# Fitting a nanobody to a PepSY domain-containing protein

A tryptophan lies on one of this target's β-strands, offering a broad ring to pack against and an NH group that can donate a hydrogen bond. The target is a PepSY domain-containing protein, and the binder is a nanobody of 117 residues.

Target sequence: MFEAVEFIEIQEEGRPNPTPSERVLGTFADEQEAVAVGRAAKDQFHSEGRAEYAWWVVRNQGAQLANWIADSSNNQEFVLDLRTGQLVEVE

Starting nanobody: QVQLQESGGGLVQAGGSLRLSCAASGSIDSNYLMGWYRQAPGKQRELVAVIHGNDSKAADSVKGRFTISRDNAKNTVYLQMDSLRPEDTAVYYCNAIDFALGNKSYWGQGTQVTVSS

Backbone model:
Amino acid sequence: MFEAVEFIEIQEEGRPNPTPSERVLGTFADEQEAVAVGRAAKDQFHSEGRAEYAWWVVRNQGAQLANWIADSSNNQEFVLDLRTGQLVEVE
Amino acid sequence: QVQLQESGGGLVQAGGSLRLSCAASGSIDSNYLMGWYRQAPGKQRELVAVIHGNDSKAADSVKGRFTISRDNAKNTVYLQMDSLRPEDTAVYYCNAIDFALGNKSYWGQGTQVTVSS
Repeated sequence: MFEAVEFIEIQEEGRPNPTPSERVLGTFADEQEAVAVGRAAKDQFHSEGRAEYAWWVVRNQGAQLANWIADSSNNQEFVLDLRTGQLVEVE
Repeated sequence: QVQLQESGGGLVQAGGSLRLSCAASGSIDSNYLMGWYRQAPGKQRELVAVIHGNDSKAADSVKGRFTISRDNAKNTVYLQMDSLRPEDTAVYYCNAIDFALGNKSYWGQGTQVTVSS
């Protein structure tokens, strides 16, 4: 099972807390469905014009490594392909 | 827990080069996505480049001019900036995202890069 997760950086007294807030967006049998959910959350966050640093991941449930990641700092996405260890740019 | 310290910023003429370093206090292995970000006055923080393992990507605005790299023995990530332009002027930040436990994000303090015309 694949889970899509949203992390939003918490500021405490003007300093970022290394531990973000975490919100599980859903759990899916299909990895690409989980990716679509993570991407939609990123797009919604961006459309709201929020200034917080945030990132979204797709990971195997219980796994220690993410399969996909994007962040809030620009519109580009970079996907980590765990089979190859390569970053892949996504439109 | 990881602590990041940037160095190598400064004043440089347009067309010049500069190399930024990001020293990590802990091991930066395959569980980390390392990156360089920058923020110019009045603008949002933007991605410059990312590296995971030996694979790297750069933002379109700096592609071909900036190169991210790492030296695992020194536990350090670098940003080589060539053909610098005044619009590259910003505070540059190193970032690490830990995929393994808790998916934590760590930032350095930032280093100022100023490119004069």

Numbering runs sequentially along each chain and follows no antibody scheme. All structures and binding outcomes here are computed, not measured.

That tryptophan is the target's W55. In the starting model it meets I97 and S105 of the binder's third binding loop, CDR3. The second loop, CDR2, lies against the target's F78, L80 and L87, and the nanobody's framework adds further contacts. Each trial makes replacements in the current lead, the best design so far.

## Trial 1: L33F/Y106P

With L33F/Y106P, the binder is predicted to hold the target about as firmly as before. In CDR1, L33 rests against the target's I69 and L87, whereas phenylalanine keeps only I69. Proline at binder position 106 gives up the target's P18 and just grazes N17. The pose shifts, and the CDR3 backbone gains hydrogen bonds to the target's R59 and W55, perhaps offsetting the losses. The starting design remains the current lead.

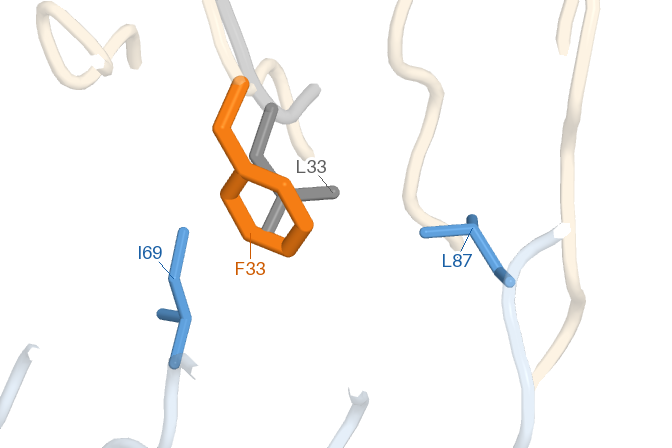
L33F is shown with the old side chain in gray, the new one in orange, and the target's I69 and L87 in blue. Here and below, any dashes link polar atoms that lie close in one sampled model; the description keeps to bonds found in a majority of the models.

## Trial 2: K57R/Y106W

Within the binder, the K57R/Y106W change leaves predicted affinity about the same. Binder K57 lies against the target's F78 and L87. Arginine, also long and positive, keeps F78, reaches E89 and hydrogen-bonds to the L87 backbone. Tryptophan at 106 loses the tyrosine's contact with target P18. Neither replacement is kept.

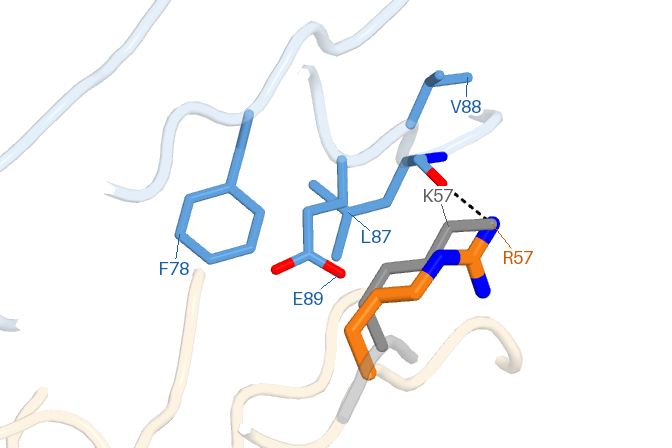
K57R is shown with target residues F78, L87, V88 and E89.

## Trial 3: D55L/K104T

The D55L/K104T variant is expected to bind the target worse. In the current lead, D55 hydrogen-bonds to the backbone of target L87, and K104 leans on target P18. The variant cannot be placed reliably, so its contacts are unknown. A leucine side chain cannot make that hydrogen bond, which suggests a cause, though either replacement could be responsible.

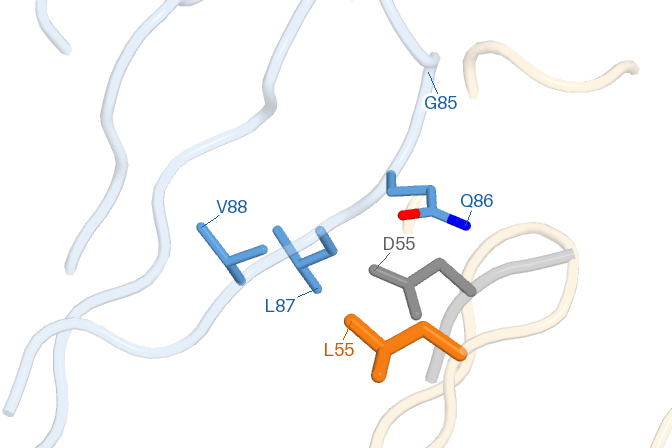
D55L appears beside the target stretch from G85 to V88.

## Trial 4: N54D/K104I

Here is the prediction for N54D/K104I: it binds the target better. Binder position 54 has no stable target contact before or after. Isoleucine at 104 loses the lysine's packing against target P18, and binder H52 comes away from target L87, so the contacts do not explain the gain. Both replacements enter the current lead.

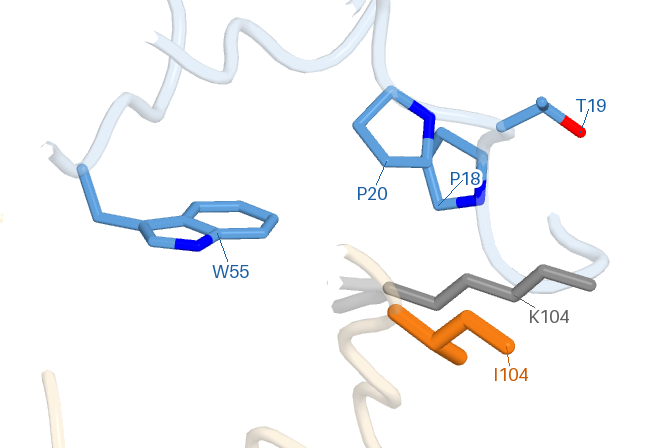
K104I is shown with target residues P18, T19, P20 and W55.

## Trial 5: F99L/G102N

With F99L/G102N, the modelled binder holds the target less firmly. Binder F99 now sits against the target's W68, L80 and L82, while the smaller leucine only brushes Q64, L80 and L82. Asparagine at 102 adds little, skimming the target's F7 and R59, and binder V50 loses target F78. Looser hydrophobic packing is a plausible cause, and the pair is dropped.

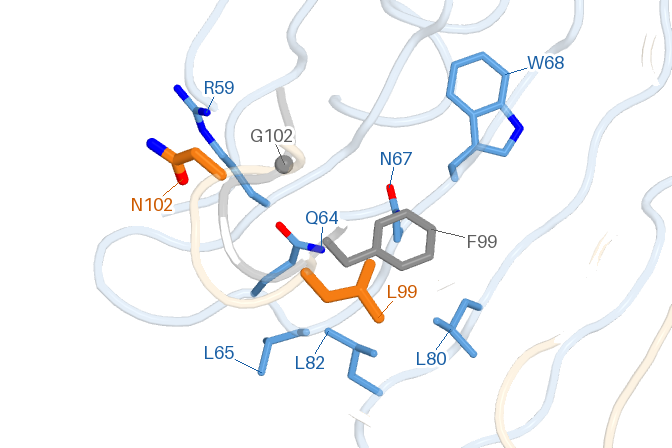
F99L and G102N are shown among target residues including R59, Q64, W68, L80 and L82.

## Trial 6: L33H/I97L/S105L

The L33H/I97L/S105L change decreases the binder's predicted affinity. Histidine at 33 trades the target's W68 and L87 for F78. Leucine at 97 keeps target W55 but not Y53, and leucine at 105 gains packing while giving up serine's hydrogen bond to target E9. The whole pose also moves, so this trial cannot assign the loss to any one replacement.

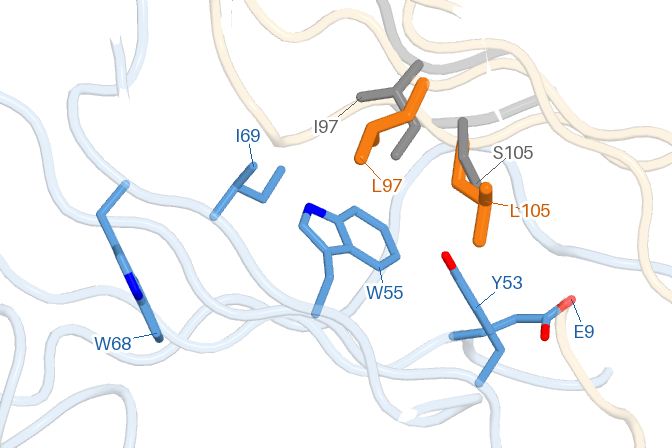
S105L and I97L appear with target residues E9, Y53, W55, W68 and I69.

## Trial 7: D55V

The D55V variant is predicted to bind far worse. Aspartate's carboxylate can accept a hydrogen bond from the backbone of target L87, but valine's side chain has no polar atom, and the variant finds no convincing position on the target. Because this replacement comes alone, it suggests that the bond helps anchor CDR2.

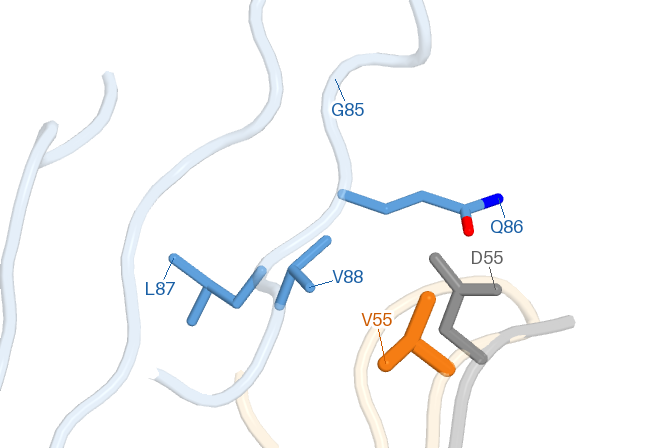
D55V is shown against target residues G85, Q86, L87 and V88.

## Trial 8: K57Y

For K57Y, the computed verdict is weaker binding. Binder K57 stretches over the target's F78, L87 and V88, a reminder that much of a lysine is hydrocarbon. The tyrosine variant gives no dependable pose. Since arginine is tolerated in trial 2, this position may need flexibility, positive charge or both.

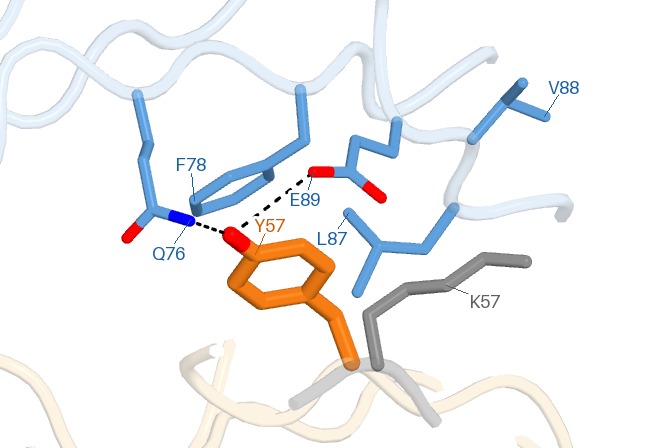
K57Y is shown with target residues Q76, F78, L87, V88 and E89.

## Trial 9: I97T

With I97T, the binder is predicted to hold the target far less firmly. Binder I97 nestles against the rings of the target's Y53 and W55, and with threonine the placement of the nanobody becomes uncertain. Both side chains branch at the β-carbon, but threonine is smaller and carries a hydroxyl, which probably suits this aromatic surface poorly.

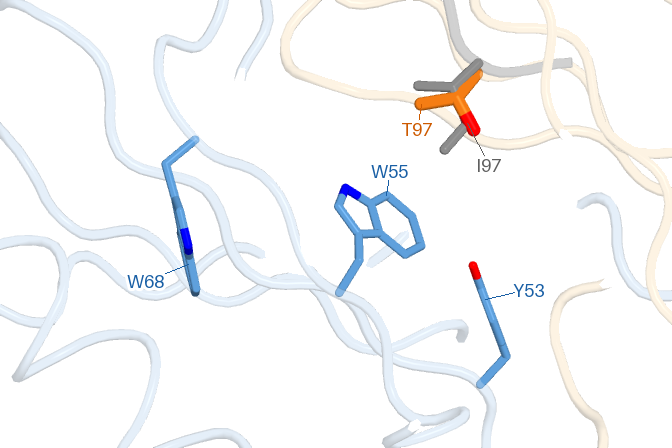
I97T appears beside target residues Y53, W55 and W68.

## Trial 10: I97L

Within the binder, the I97L change increases computed affinity. Leucine keeps the target's W55 and lets go of Y53. Elsewhere, binder L33, L47 and N103 gain contacts with target I69, D71 and W55 respectively, the last a hydrogen bond, although binder V50 loses target F78. Moving the side chain's branch outward may let the surrounding interface settle better.

I97L joins the current lead. Its effect alone suggests that the loss in trial 6 comes from its companions or from the combination.

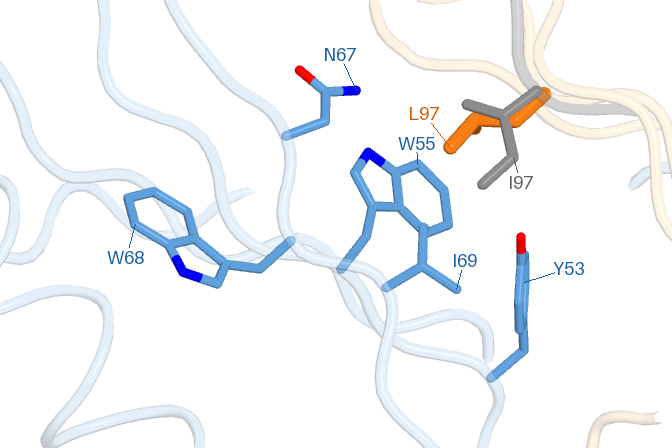
I97L is shown with target residues Y53, W55, N67, W68 and I69.

## Trial 11: A59K/L97T/F99M

The A59K/L97T/F99M variant is expected to bind far worse. In the current lead, A59 lightly touches the target's N74 and Q76, L97 meets W55, and F99 covers L80 and L82. No trustworthy pose emerges for comparison. Threonine at 97 is the natural suspect after trial 9, but the other replacements may contribute.

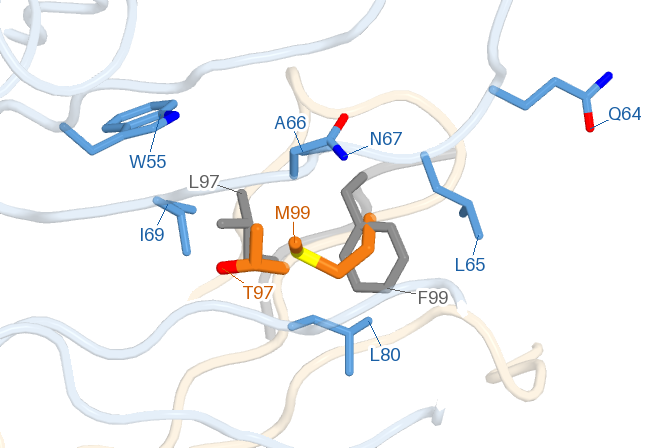
F99M and L97T are shown among target residues including W55, Q64, N67, I69 and L80.

## Trial 12: L97I/Y106H

Here is how L97I/Y106H comes out: it is predicted to bind worse. Isoleucine still meets target W55, but histidine at 106 loses the tyrosine's packing against target N17. Backbone hydrogen bonds from binder F99 to target Q64 and from binder W107 to target N17 also disappear. Undoing trial 10 probably explains at least part of the decline.

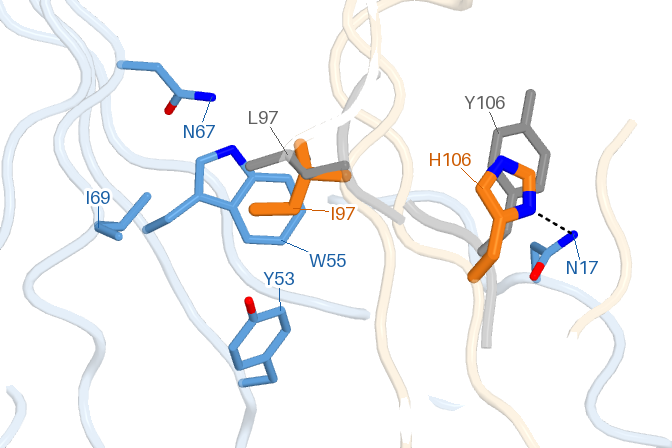
L97I and Y106H appear with target residues N17, Y53, W55, N67 and I69.

## Trial 13: D55N/A59L/Y106R

With D55N/A59L/Y106R, the modelled binder grips the target less firmly. Asparagine at 55 bonds to the backbone of target G85 instead of L87, while binder L59 and R106 only graze the target's Q76 and N17. Asparagine has aspartate's shape but is neutral and can donate hydrogen bonds, which may explain its new partner. Its share of the loss is not isolated.

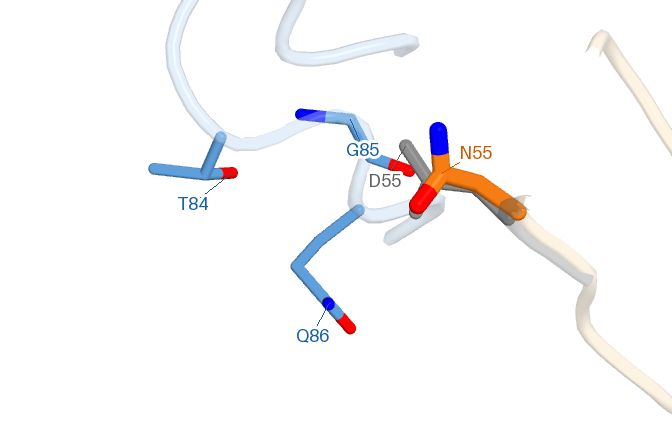
D55N is shown near target residues T84, G85 and Q86, with the old binder laid onto the new pose.

## Trial 14: N95E/F99L

The N95E/F99L change greatly decreases predicted affinity. Binder N95 both packs against and hydrogen-bonds to target Y53, which the longer, charged glutamate hardly contacts. Leucine at 99 keeps the target's Q64 and L80 but loses L82. A new salt bridge from binder R45 to target E9 apparently cannot compensate, so a fresh contact need not mean a better interface.

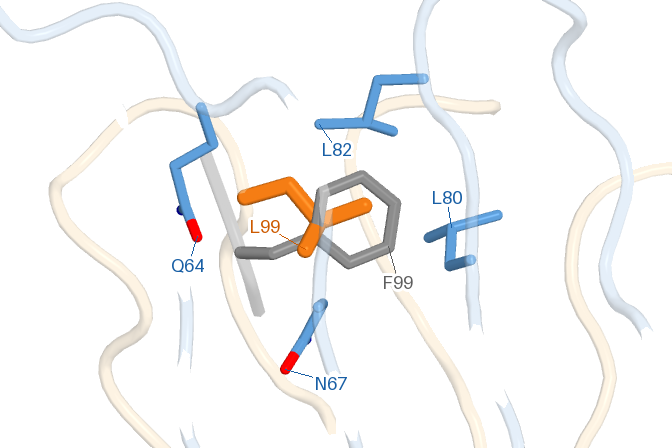
F99L is shown with target residues Q64, N67, L80 and L82.

## Trial 15: D55G/F99Y

The D55G/F99Y variant binds far worse, according to the prediction. Glycine removes the side chain that bonds to target L87, and tyrosine adds a hydroxyl to the ring lying on the target's L80 and L82. The resulting complex is too uncertain to read, though trial 7 suggests that losing D55 could suffice.

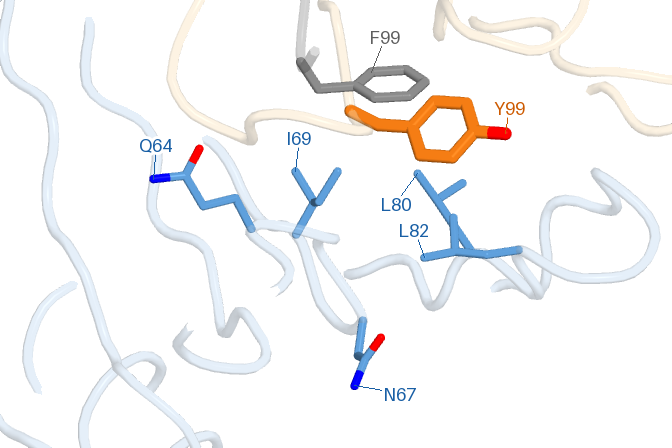
F99Y appears among target residues Q64, N67, I69, L80 and L82.

## Trial 16: L97F/F99L/I104L

For L97F/F99L/I104L, the prediction is weaker binding. Binder F97 still meets target W55, and L99 touches the target's L65, L80 and L82 but lacks the former backbone bond to Q64. Position 104 loses its faint contact with target W55. Framework contacts also rearrange, with binder L47 losing the target's D71 and N74 as Y37 gains D71 and S73. The bulkier ring at 97 may reseat the binder, but it is not tested alone.

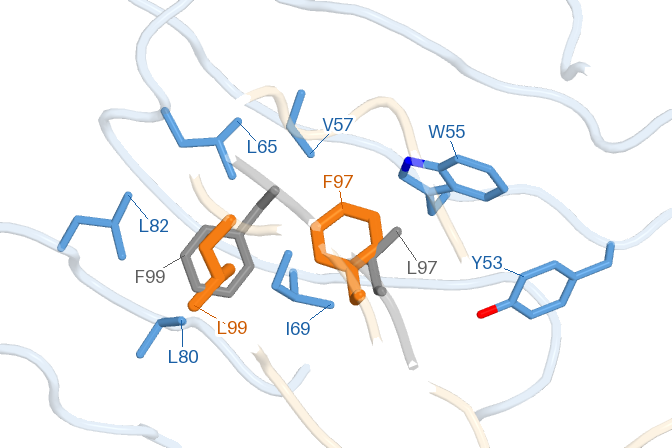
F99L and L97F are shown with target residues including Y53, W55, L65, L80 and L82.

## Trial 17: D55I/F99D

With D55I/F99D, the binder is expected to hold the target far less firmly. No reliable pose results, so any explanation rests on chemistry. Isoleucine cannot reproduce aspartate's bond to the backbone of target L87, and aspartate at 99 brings a charge where phenylalanine meets the target's nonpolar L80 and L82. Either could be costly.

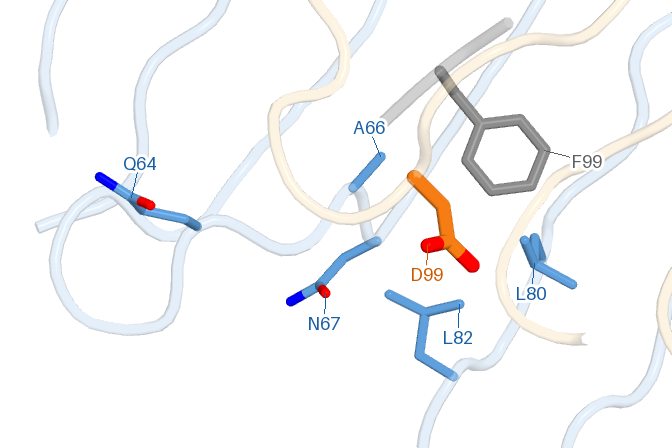
F99D is shown with target residues Q64, A66, N67, L80 and L82.

## Trial 18: F99V/A100T/L101E

Within the binder, the F99V/A100T/L101E change increases predicted affinity. V99 preserves the backbone bond to target Q64 and the packing against L80 and L82, and adds N67. Binder T100 makes its own backbone bond to Q64, which alanine only brushes, and E101 just reaches the same residue. Binder L47 also gains target I69. The loop seems to fit more closely, although no single replacement can take the credit. All three enter the current lead.

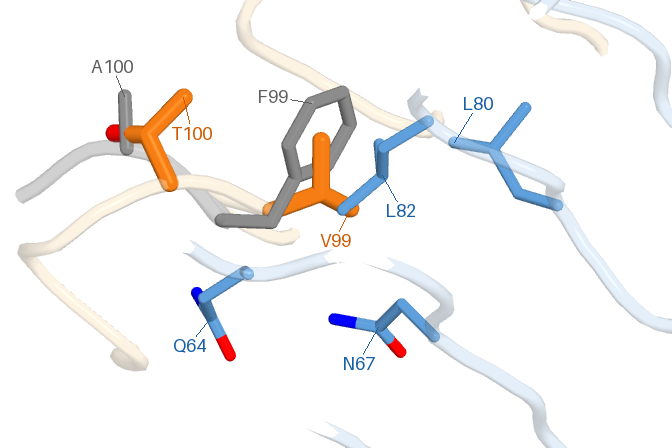
F99V and A100T appear beside target residues Q64, N67, L80 and L82.

## Trial 19: S105N

The S105N variant is predicted to bind worse. Binder S105 hydrogen-bonds to target E9 and rests on Y53. Asparagine touches the target's Y53 and W55 but loses the E9 bond, and binder V99 loses its backbone bond to target Q64. Serine's short hydroxyl side chain probably has the geometry this spot needs, and it stays.

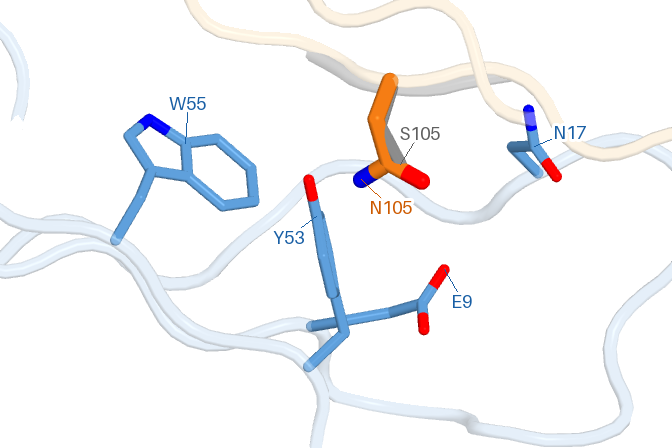
S105N is shown with target residues E9, N17, Y53 and W55.

## What this target wants from a binder

The best design comes from trial 18. It carries N54D/I97L/F99V/A100T/L101E/K104I and is predicted to bind far better than the starting nanobody, with a confidently modelled interface.

Final nanobody: QVQLQESGGGLVQAGGSLRLSCAASGSIDSNYLMGWYRQAPGKQRELVAVIHGDDSKAADSVKGRFTISRDNAKNTVYLQMDSLRPEDTAVYYCNALDVTEGNISYWGQGTQVTVSS

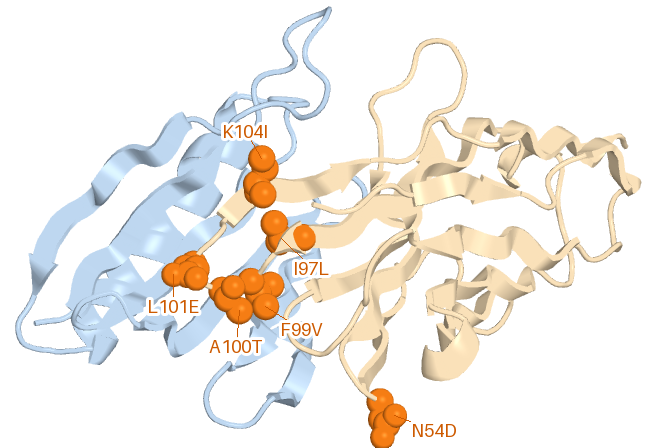
The whole final complex is shown with the target in pale blue, the binder in pale orange, and side chains that differ from the start as orange spheres.

In CDR2, the predictions favor aspartate at 55 to hydrogen-bond to the backbone of target L87, and a long, positive side chain at 57 to lie over target F78. In CDR3, they favor leucine at 97 against target W55, ahead of isoleucine and far ahead of threonine, and serine at 105 to bond to target E9. With less certainty, because the evidence comes from combined replacements, they favor N95 against target Y53 and the V99, T100 and E101 segment along target Q64, with the nonpolar valine covering the target's L80 and L82.

The framework also carries part of the modelled interface, though no trial alters it. Binder Y37 and W107 meet target Y53, binder L47 covers target I69 and F78, and binder D60 and K63 pair with target Q76 and E89 respectively.

The predictions argue against replacing the binder's D55, putting tyrosine at 57, making 97 polar or enlarging 105. More tentatively, they disfavor negative charge at 95 or 99. Overall, they favor medium-sized aliphatic side chains on the target's hydrophobic strands, with short polar side chains making the hydrogen bonds around them.